Nanobody edits against the sulfur oxidation protein SoxZ

The nanobody covers a patch of strands and loops formed mainly by the N-terminal stretch of its target, with help from residues near the C-terminus. That target is the thiosulfate oxidation carrier complex protein SoxZ from a Rhodospirillales bacterium, possibly a single domain of it.

Target sequence: MKPETPRIDMPRTAQAGEIIRILTKIRHPMETGWRRGGDGKKVPRNRINKFVCDFNGKEVFSADFHSGVSADPYLVFHAKVSGTGTYNFKWEADDGKVFTASAPITTVGV

Starting nanobody: QVQLVESGGGVVQPGRSLRLSCAASGSISRIQLMGWYRQAPGKQRELVASIRVFVGSTNYADSVKGRFTISRDNSKNTMYLQMNSLKPEDTAVYYCYAERGIFIPDPDPDEYNYWGQGTQVTVSS

A model of the two together, with the target as the first chain:
């Protein structure tokens, strides 16, 4: 698995109005700016600083990552499922890179 | 791979109770939903009850509300269906069901649903 690969774990189906748990993780070194590389020089600070989740383009959750978050940060949150659609996930890093993932969910009846 | 093993079925008189069990094993950490379906002769398989593993919320078919209770023992990875006030129309094969979530990356994209072998419940005088 490549570095900076998002990981998502969430229900595949839900009832409309159901609250689900979404688990997210991204492989990322979260460089503090204090580590020295093999050449003896400091590795520049580079951290994931923001996470956003939307459902069909409408934001449902966001978080800012503070400097104390360790490598391979993970975040668990709850969302109320409004219907069938797609959750989109975005991580932003200090170096301007953006990492994304998407996962569908289908509403079902009893 | 997830294996589901049901137990507790049998023949009972109307108005009596049975408790079904479903033990889950294998790659169970990814299971998001567990439940019970039933299929009576000549009918389609129908949802009886379900429970969301992490949130704990439950859902019931209208025909069993107030009579059946689904629960789960996280320490034993076992789901239960308490069936009270049984009626002849509850006669069916009862199947344990589990559904894993969406995982990205997905190591096994073709396998989302898991079924037990079924256990017979017969309610007759």
């Amino acid at each position: 698995m490549k570095p900076e690969t998002p990981r998502i774990d969430m229900p595949r189906t839900a009832q409309a109005g159901e609250i689900i748990r979404i688990l997210t993780k991204i492989r990322h070194p979260m460089e503090t700016g204090w580590r020295r590389g093999g050449d003896g020089k400091k590795v520049p600070r580079n951290r994931i600083n923001k996470f956003v989740c939307d459902f069909n383009g409408k934001e449902v959750f966001s978080a800012d990552f503070h400097s104390g978050v360790s490598a391979d940060p993970y975040l668990v949150f709850h969302a109320k499922v409004s219907g069938t659609g797609t959750y989109n996930f975005k991580w932003e890093a200090d170096d301007g890179k953006v990492f994304t993932a998407s996962a569908p969910i289908t509403t079902v009846g009893v | 791979q997830v294996q589901l093993v049901e137990s507790g079925g049998g023949v009972v008189q109307p108005g009596r109770s049975l408790r079904l069990s479903c033990a889950a094993s294998g790659s169970i950490s990814r299971i998001q939903l567990m439940g019970w379906y039933r299929q009576a002769p000549g009918k389609q398989r129908e949802l009886v009850a379900s429970i969301r593993v992490f949130v704990g919320s439950t859902n019931y078919a209208d025909s069993v509300k107030g009579r059946f209770t689904i629960s789960r023992d996280n320490s034993k990875n076992t789901m239960y269906l308490q069936m009270n006030s049984l009626k002849p129309e509850d006669t069916a094969v009862y199947y344990c069901y589990a559904e894993r979530g969406i995982f990205i990356p997905d190591p096994d994209p073709d396998e989302y649903n898991y079924w037990g072998q079924g256990t017979q419940v017969t309610v007759s005088s």

Numbering runs sequentially along each chain, not by an antibody scheme. All structures and outcomes here are computed predictions, and none has been checked by experiment.

At the start, the binder's CDR3 pairs backbone to backbone with target Ile8 and Met10, CDR1 meets target Asp9 through Pro11, and CDR2 extends from target Pro11 to Arg21. Each variant is built on, and compared with, the best design so far, called the incumbent.

1. Binder Arg52, in CDR2, packs against target Pro11, hydrogen-bonds to the Thr13 backbone and forms a salt bridge with Glu18. What does R52Q do? Result: Predicted affinity is much higher, and the variant becomes the incumbent. Gln52 keeps the Pro11 and Thr13 contacts while both touching and hydrogen-bonding to Glu18. Binder Ser57 now engages Glu18 too, and binder Leu33 reaches target Thr13. The shorter, neutral side chain probably lets its neighbours settle closer, outweighing the lost salt bridge.

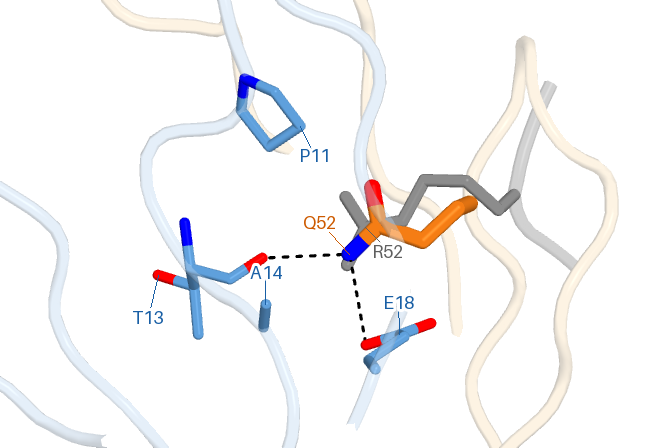
R52Q beside target Pro11, Thr13 and Glu18, with the old side chain gray, the new one orange and target residues blue. Dashes in these pictures mark polar contacts in a single prediction; a bond that most other predictions lack is treated as absent in the text.

2. Binder Gln52 rests on target Pro11 and Glu18 and hydrogen-bonds to Glu18 and the Thr13 backbone. How does Q52L compare? Result: Predicted affinity is about the same, so Gln52 stays. Leucine cannot make those hydrogen bonds but preserves the packing, which suggests that filling this space matters more than polarity.

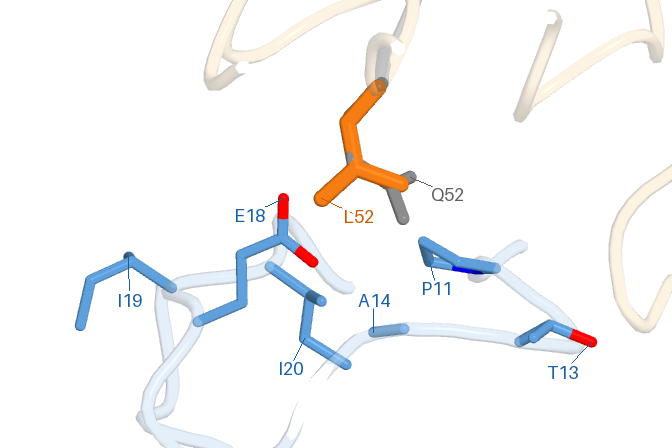
Q52L with target Pro11, Thr13, Glu18 and Ile20.

3. In CDR3, binder Phe103 lies against target Asp9. What follows from F103E? Result: Predicted binding hardly changes, and the edit is not kept. Glu103 only grazes target Ile8 and Asp9. Binder Glu99 gains packing on target Thr13 as binder Leu33 loses it, and binder Ile102 stops packing on target Met10. The ring appears replaceable, even by an acid near an acid.

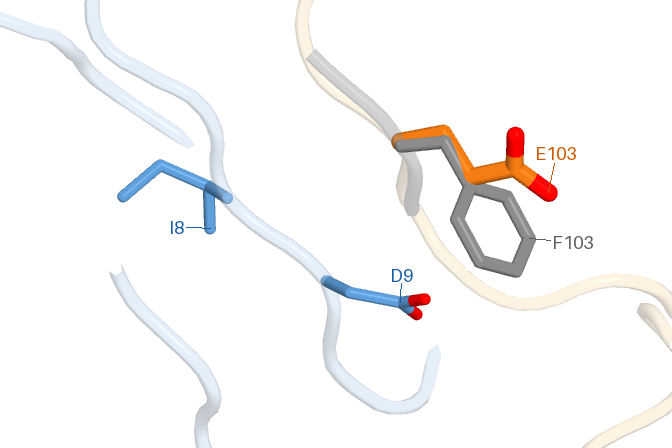
F103E next to target Ile8 and Asp9.

4. Binder Phe54, in CDR2, contacts target Arg21, while binder Phe103 contacts target Asp9. How does F54V/F103Y fare? Result: This variant is a better predicted binder, and both edits carry forward. Each new residue keeps its predecessor's partner, while binder Gln32 loses its packing on target Met10 and Pro11. These contacts do not explain the gain, and neither edit can be credited alone.

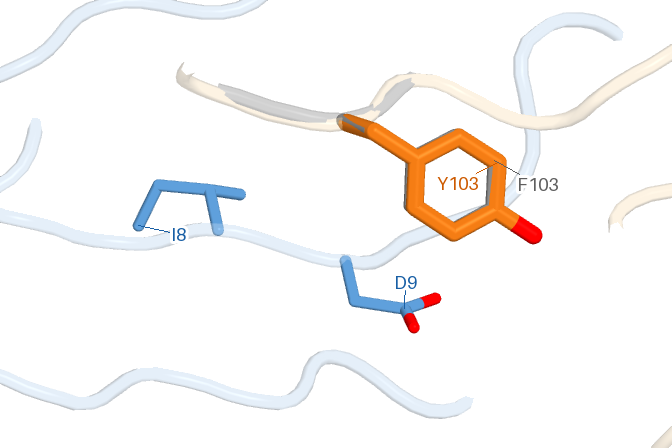
F103Y, one edit of the pair, with target Ile8 and Asp9.

5. Binder Gly101, in CDR3, hydrogen-bonds through its backbone to target Arg12. What is the effect of G101L? Result: The edit is predicted to weaken binding greatly and is dropped. No reliable bound arrangement emerges, so new contacts cannot be read. A side chain here may crowd the target or disturb a backbone shape that glycine allows.

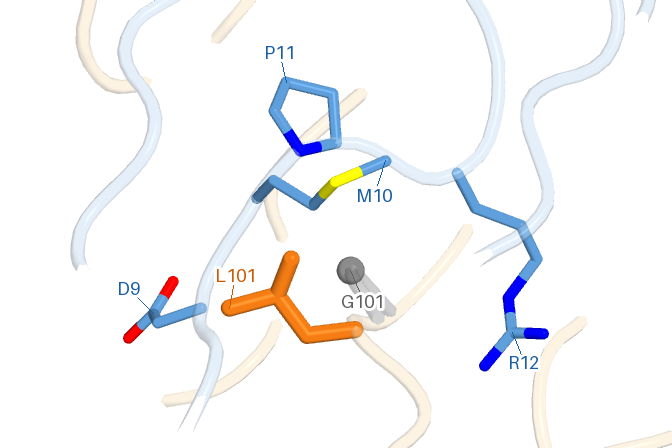
G101L laid onto the incumbent's pose, near target Met10, Pro11 and Arg12.

6. Binder Ser57, in CDR2, touches target Glu18 and hydrogen-bonds to it. What happens with S57W? Result: Predicted affinity decreases, and serine is retained. Trp57 leans on target Ile19 instead, and binder Asn59 shifts its hydrogen bond from target Gln15 to Glu18. A small hydroxyl probably suits the carboxylate better than a bulky ring does.

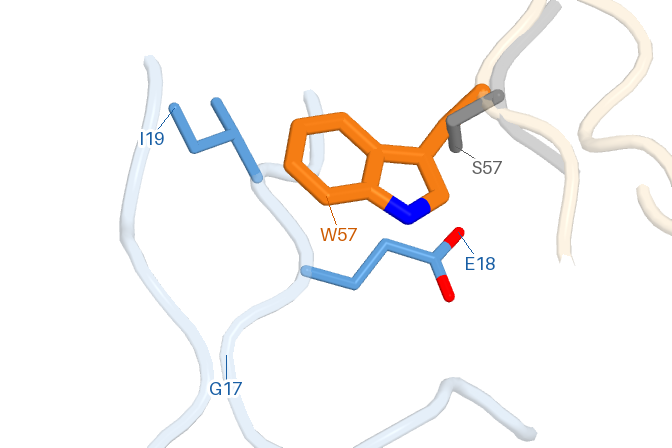
S57W alongside target Glu18 and Ile19.

7. Binder Pro105, in CDR3, makes only glancing contact with target Pro6 and Arg7. How does P105L perform? Result: It is a poorer predicted binder, so proline stays. Leu105 packs against target Thr5 and Pro6, and binder Gln32 regains target Met10 and Pro11, but binder Ile104 loses target Ala103. Proline's rigidity may help position the neighbouring paired backbone, which could be worth more than added contact.

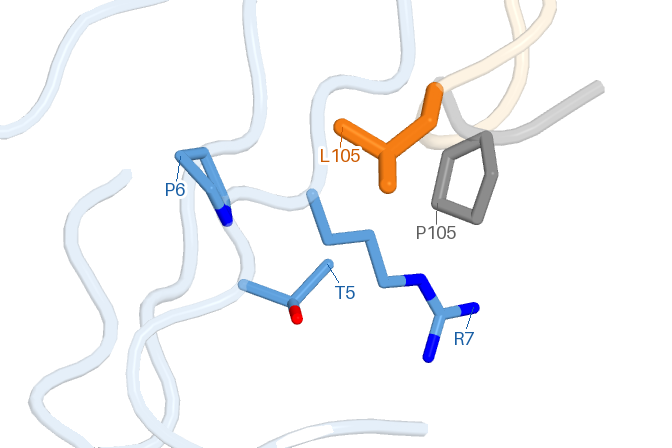
P105L with target Thr5, Pro6 and Arg7.

8. Binder Gly101 offers target Arg12 a backbone hydrogen bond. What does an aromatic ring, G101F, bring? Result: Predicted affinity is far lower, and the incumbent stands. The complex cannot be modelled with confidence. Although rings can stack on arginine, this position probably has no room for one.

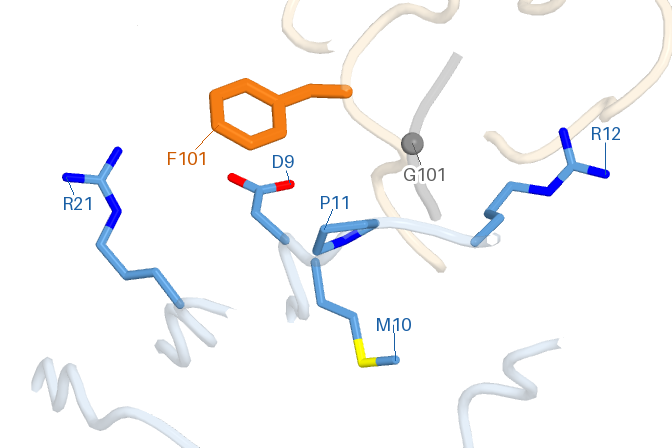
G101F among target Asp9, Met10, Pro11, Arg12 and Arg21.

9. Binder Ile102, in CDR3, pairs its backbone with target Met10 and packs against Met10, Arg12 and Pro104. What comes of I102F? Result: Predicted affinity is essentially unchanged, and isoleucine remains. Phe102 keeps the backbone bond and the Arg12 and Pro104 contacts, trading packing on Met10 for target Ala103, which binder Ile104 gives up. The site seems to accept either hydrophobic shape.

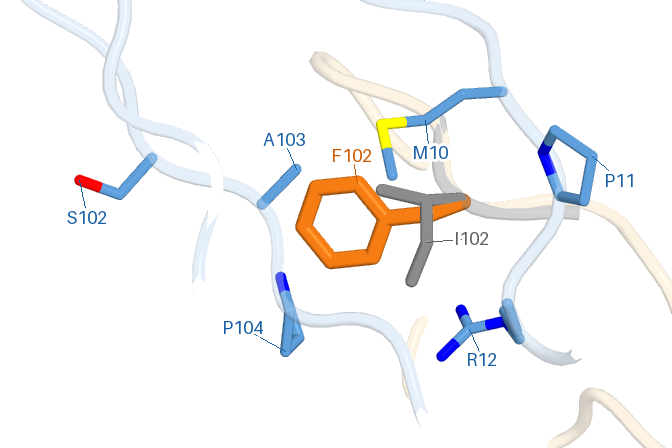
I102F with target Met10, Arg12, Ala103 and Pro104.

10. What if binder Gly101, with its backbone bond to target Arg12, takes a long, basic side chain through G101R? Result: The variant is a much poorer predicted binder and is set aside. Its placement on the target is uncertain. Repulsion from Arg12 could contribute, but neutral replacements fare badly too, pointing to space or backbone geometry.

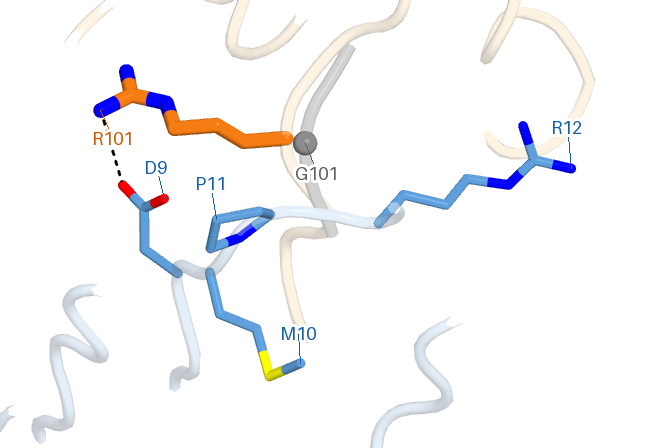
G101R near target Asp9, Met10, Pro11 and Arg12.

11. Binder Gln52 sits against target Pro11 and Glu18, with hydrogen bonds to Glu18 and the Thr13 backbone. How does Q52S fare? Result: Predicted affinity decreases sharply, so glutamine is kept. No dependable complex is predicted. Since nonpolar leucine is tolerated, serine is probably too short to fill the space between Pro11 and Glu18.

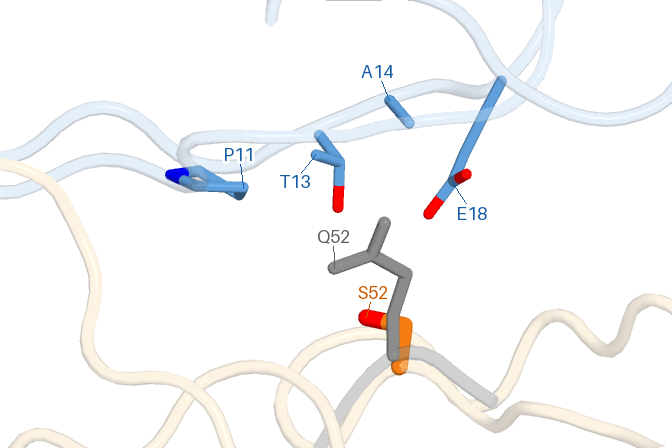
Q52S beside target Pro11, Thr13 and Glu18.

12. Binder Asp108, in CDR3, has no consistent contact with the target. What does D108G do? Result: The edit is predicted to strengthen binding and joins the incumbent. Gly108 makes no lasting contact either, though binder Gln32 recovers its packing on target Pro11. The benefit is probably indirect, perhaps from freeing the loop or removing a charge, and the contacts do not settle which.

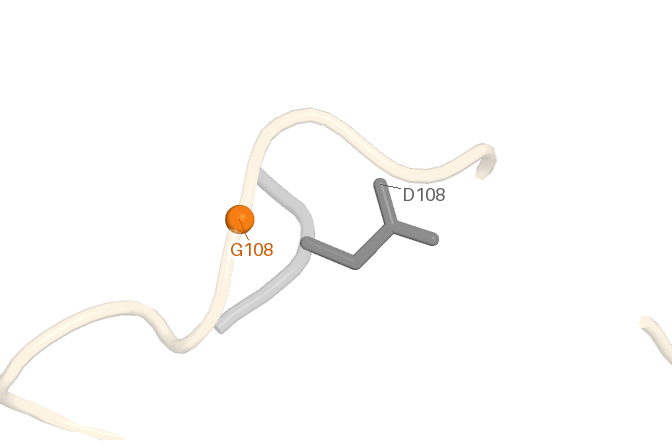
D108G, with no target residue close enough to be drawn.

13. Binder Tyr103 rests against target Asp9. What is the outcome of Y103V? Result: Predicted affinity is much lower, and tyrosine stays. Val103 just brushes target Ile8 and Asp9. Glutamate had equally faint contact without penalty in an earlier incumbent, so lost packing is an incomplete explanation. Valine's short, branched shape may suit this stretch of the loop poorly.

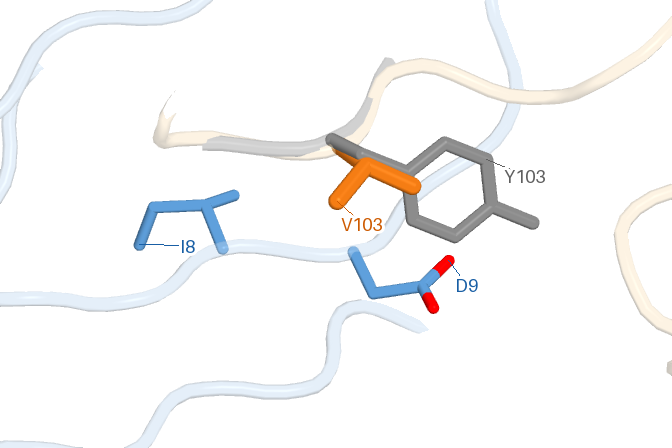
Y103V next to target Ile8 and Asp9.

14. The backbone of binder Gly101 bonds to the positively charged target Arg12. How does an acidic side chain, G101D, compare? Result: It is predicted to weaken binding severely and is not adopted. The prediction gives no trustworthy position for the binder. With aliphatic, aromatic, basic and acidic replacements all costly, the likely requirement is the absence of a side chain.

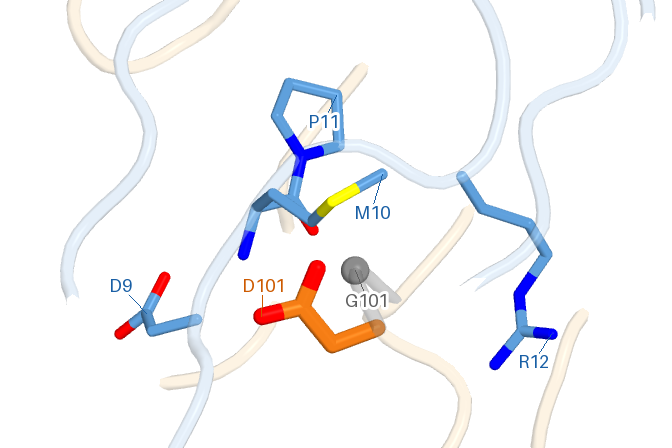
G101D laid onto the incumbent's pose, near target Met10, Pro11 and Arg12.

15. Binder Asn59, in CDR2, packs against target Gln15. What follows from N59D? Result: Predicted affinity decreases steeply, leaving asparagine in place. The binding arrangement is too uncertain to interpret. Aspartate is nearly the same size, so the likely cause is its negative charge near target Glu18, or the loss of the amide's hydrogen-bond donor.

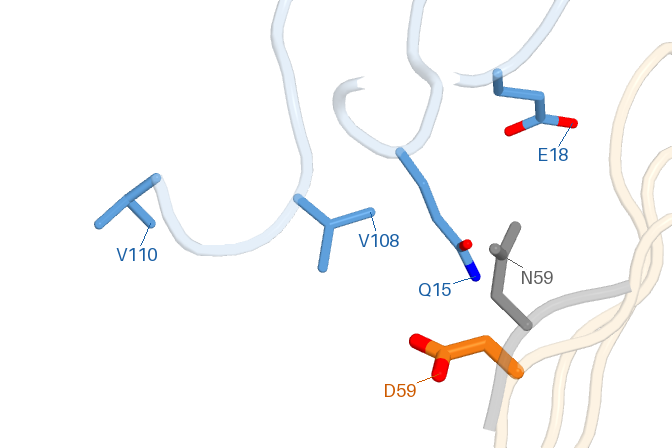
N59D with target Gln15, Glu18, Val108 and Val110.

16. Binder Leu33, in CDR1, touches target Thr13. What happens with L33I? Result: This is a far poorer predicted binder, and leucine is retained. Ile33 still meets Thr13, but binder Gln52 loses target Pro11 and moves its hydrogen bond from the Thr13 backbone to that of Ile19. Binder Ser57 stops packing on target Glu18, while binder Glu99 and Ile102 gain packing on target Thr13 and Ala103, respectively. Branching closer to the backbone may push CDR2 out of its preferred fit.

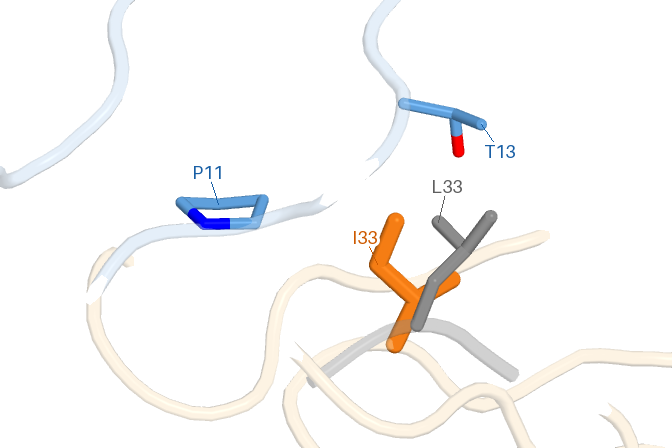
L33I beside target Pro11 and Thr13.

The best design overall is variant 12, carrying R52Q/F54V/F103Y/D108G. Its predicted affinity is much higher than the starting nanobody's, and its interface is modelled with confidence.

Final nanobody: QVQLVESGGGVVQPGRSLRLSCAASGSISRIQLMGWYRQAPGKQRELVASIQVVVGSTNYADSVKGRFTISRDNSKNTMYLQMNSLKPEDTAVYYCYAERGIYIPDPGPDEYNYWGQGTQVTVSS

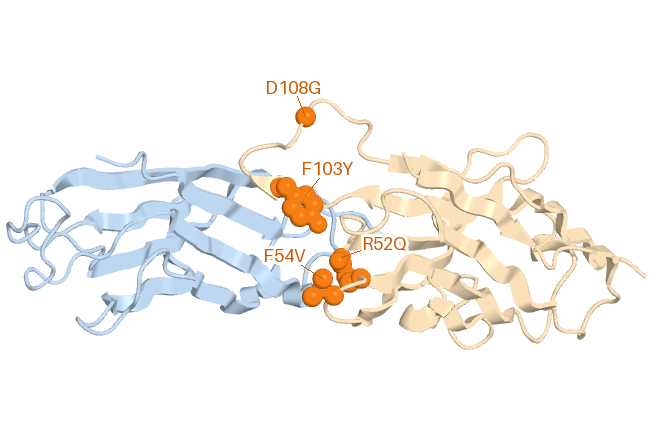
The whole final complex, with the target pale blue, the binder pale orange and side chains that differ from the start as orange spheres.

Along the target's Ile8 to Arg12 stretch, the predictions favor a CDR3 that binds through its backbone. That means glycine at binder position 101, hydrophobic residues at 102 and 104, and proline at 105. Isoleucine and phenylalanine serve equally at 102. Tyrosine works at 103, though a ring may not be essential, and glycine is preferred to aspartate at 108, away from the interface.

Around target Pro11, Thr13 and Glu18, the predictions favor a medium-length, uncharged side chain at binder position 52, either glutamine or leucine. They also favor leucine at 33, a small hydrogen-bonding serine at 57 and a neutral amide at 59. Binder Gln32, Val54, Val55, Glu99, Arg100 and Tyr112 complete the modelled interface, but none is varied alone.

The choices predicted to weaken binding, and so to avoid, are a side chain at binder position 101, arginine or serine at 52, isoleucine at 33, tryptophan at 57, aspartate at 59, valine at 103 and leucine at 105.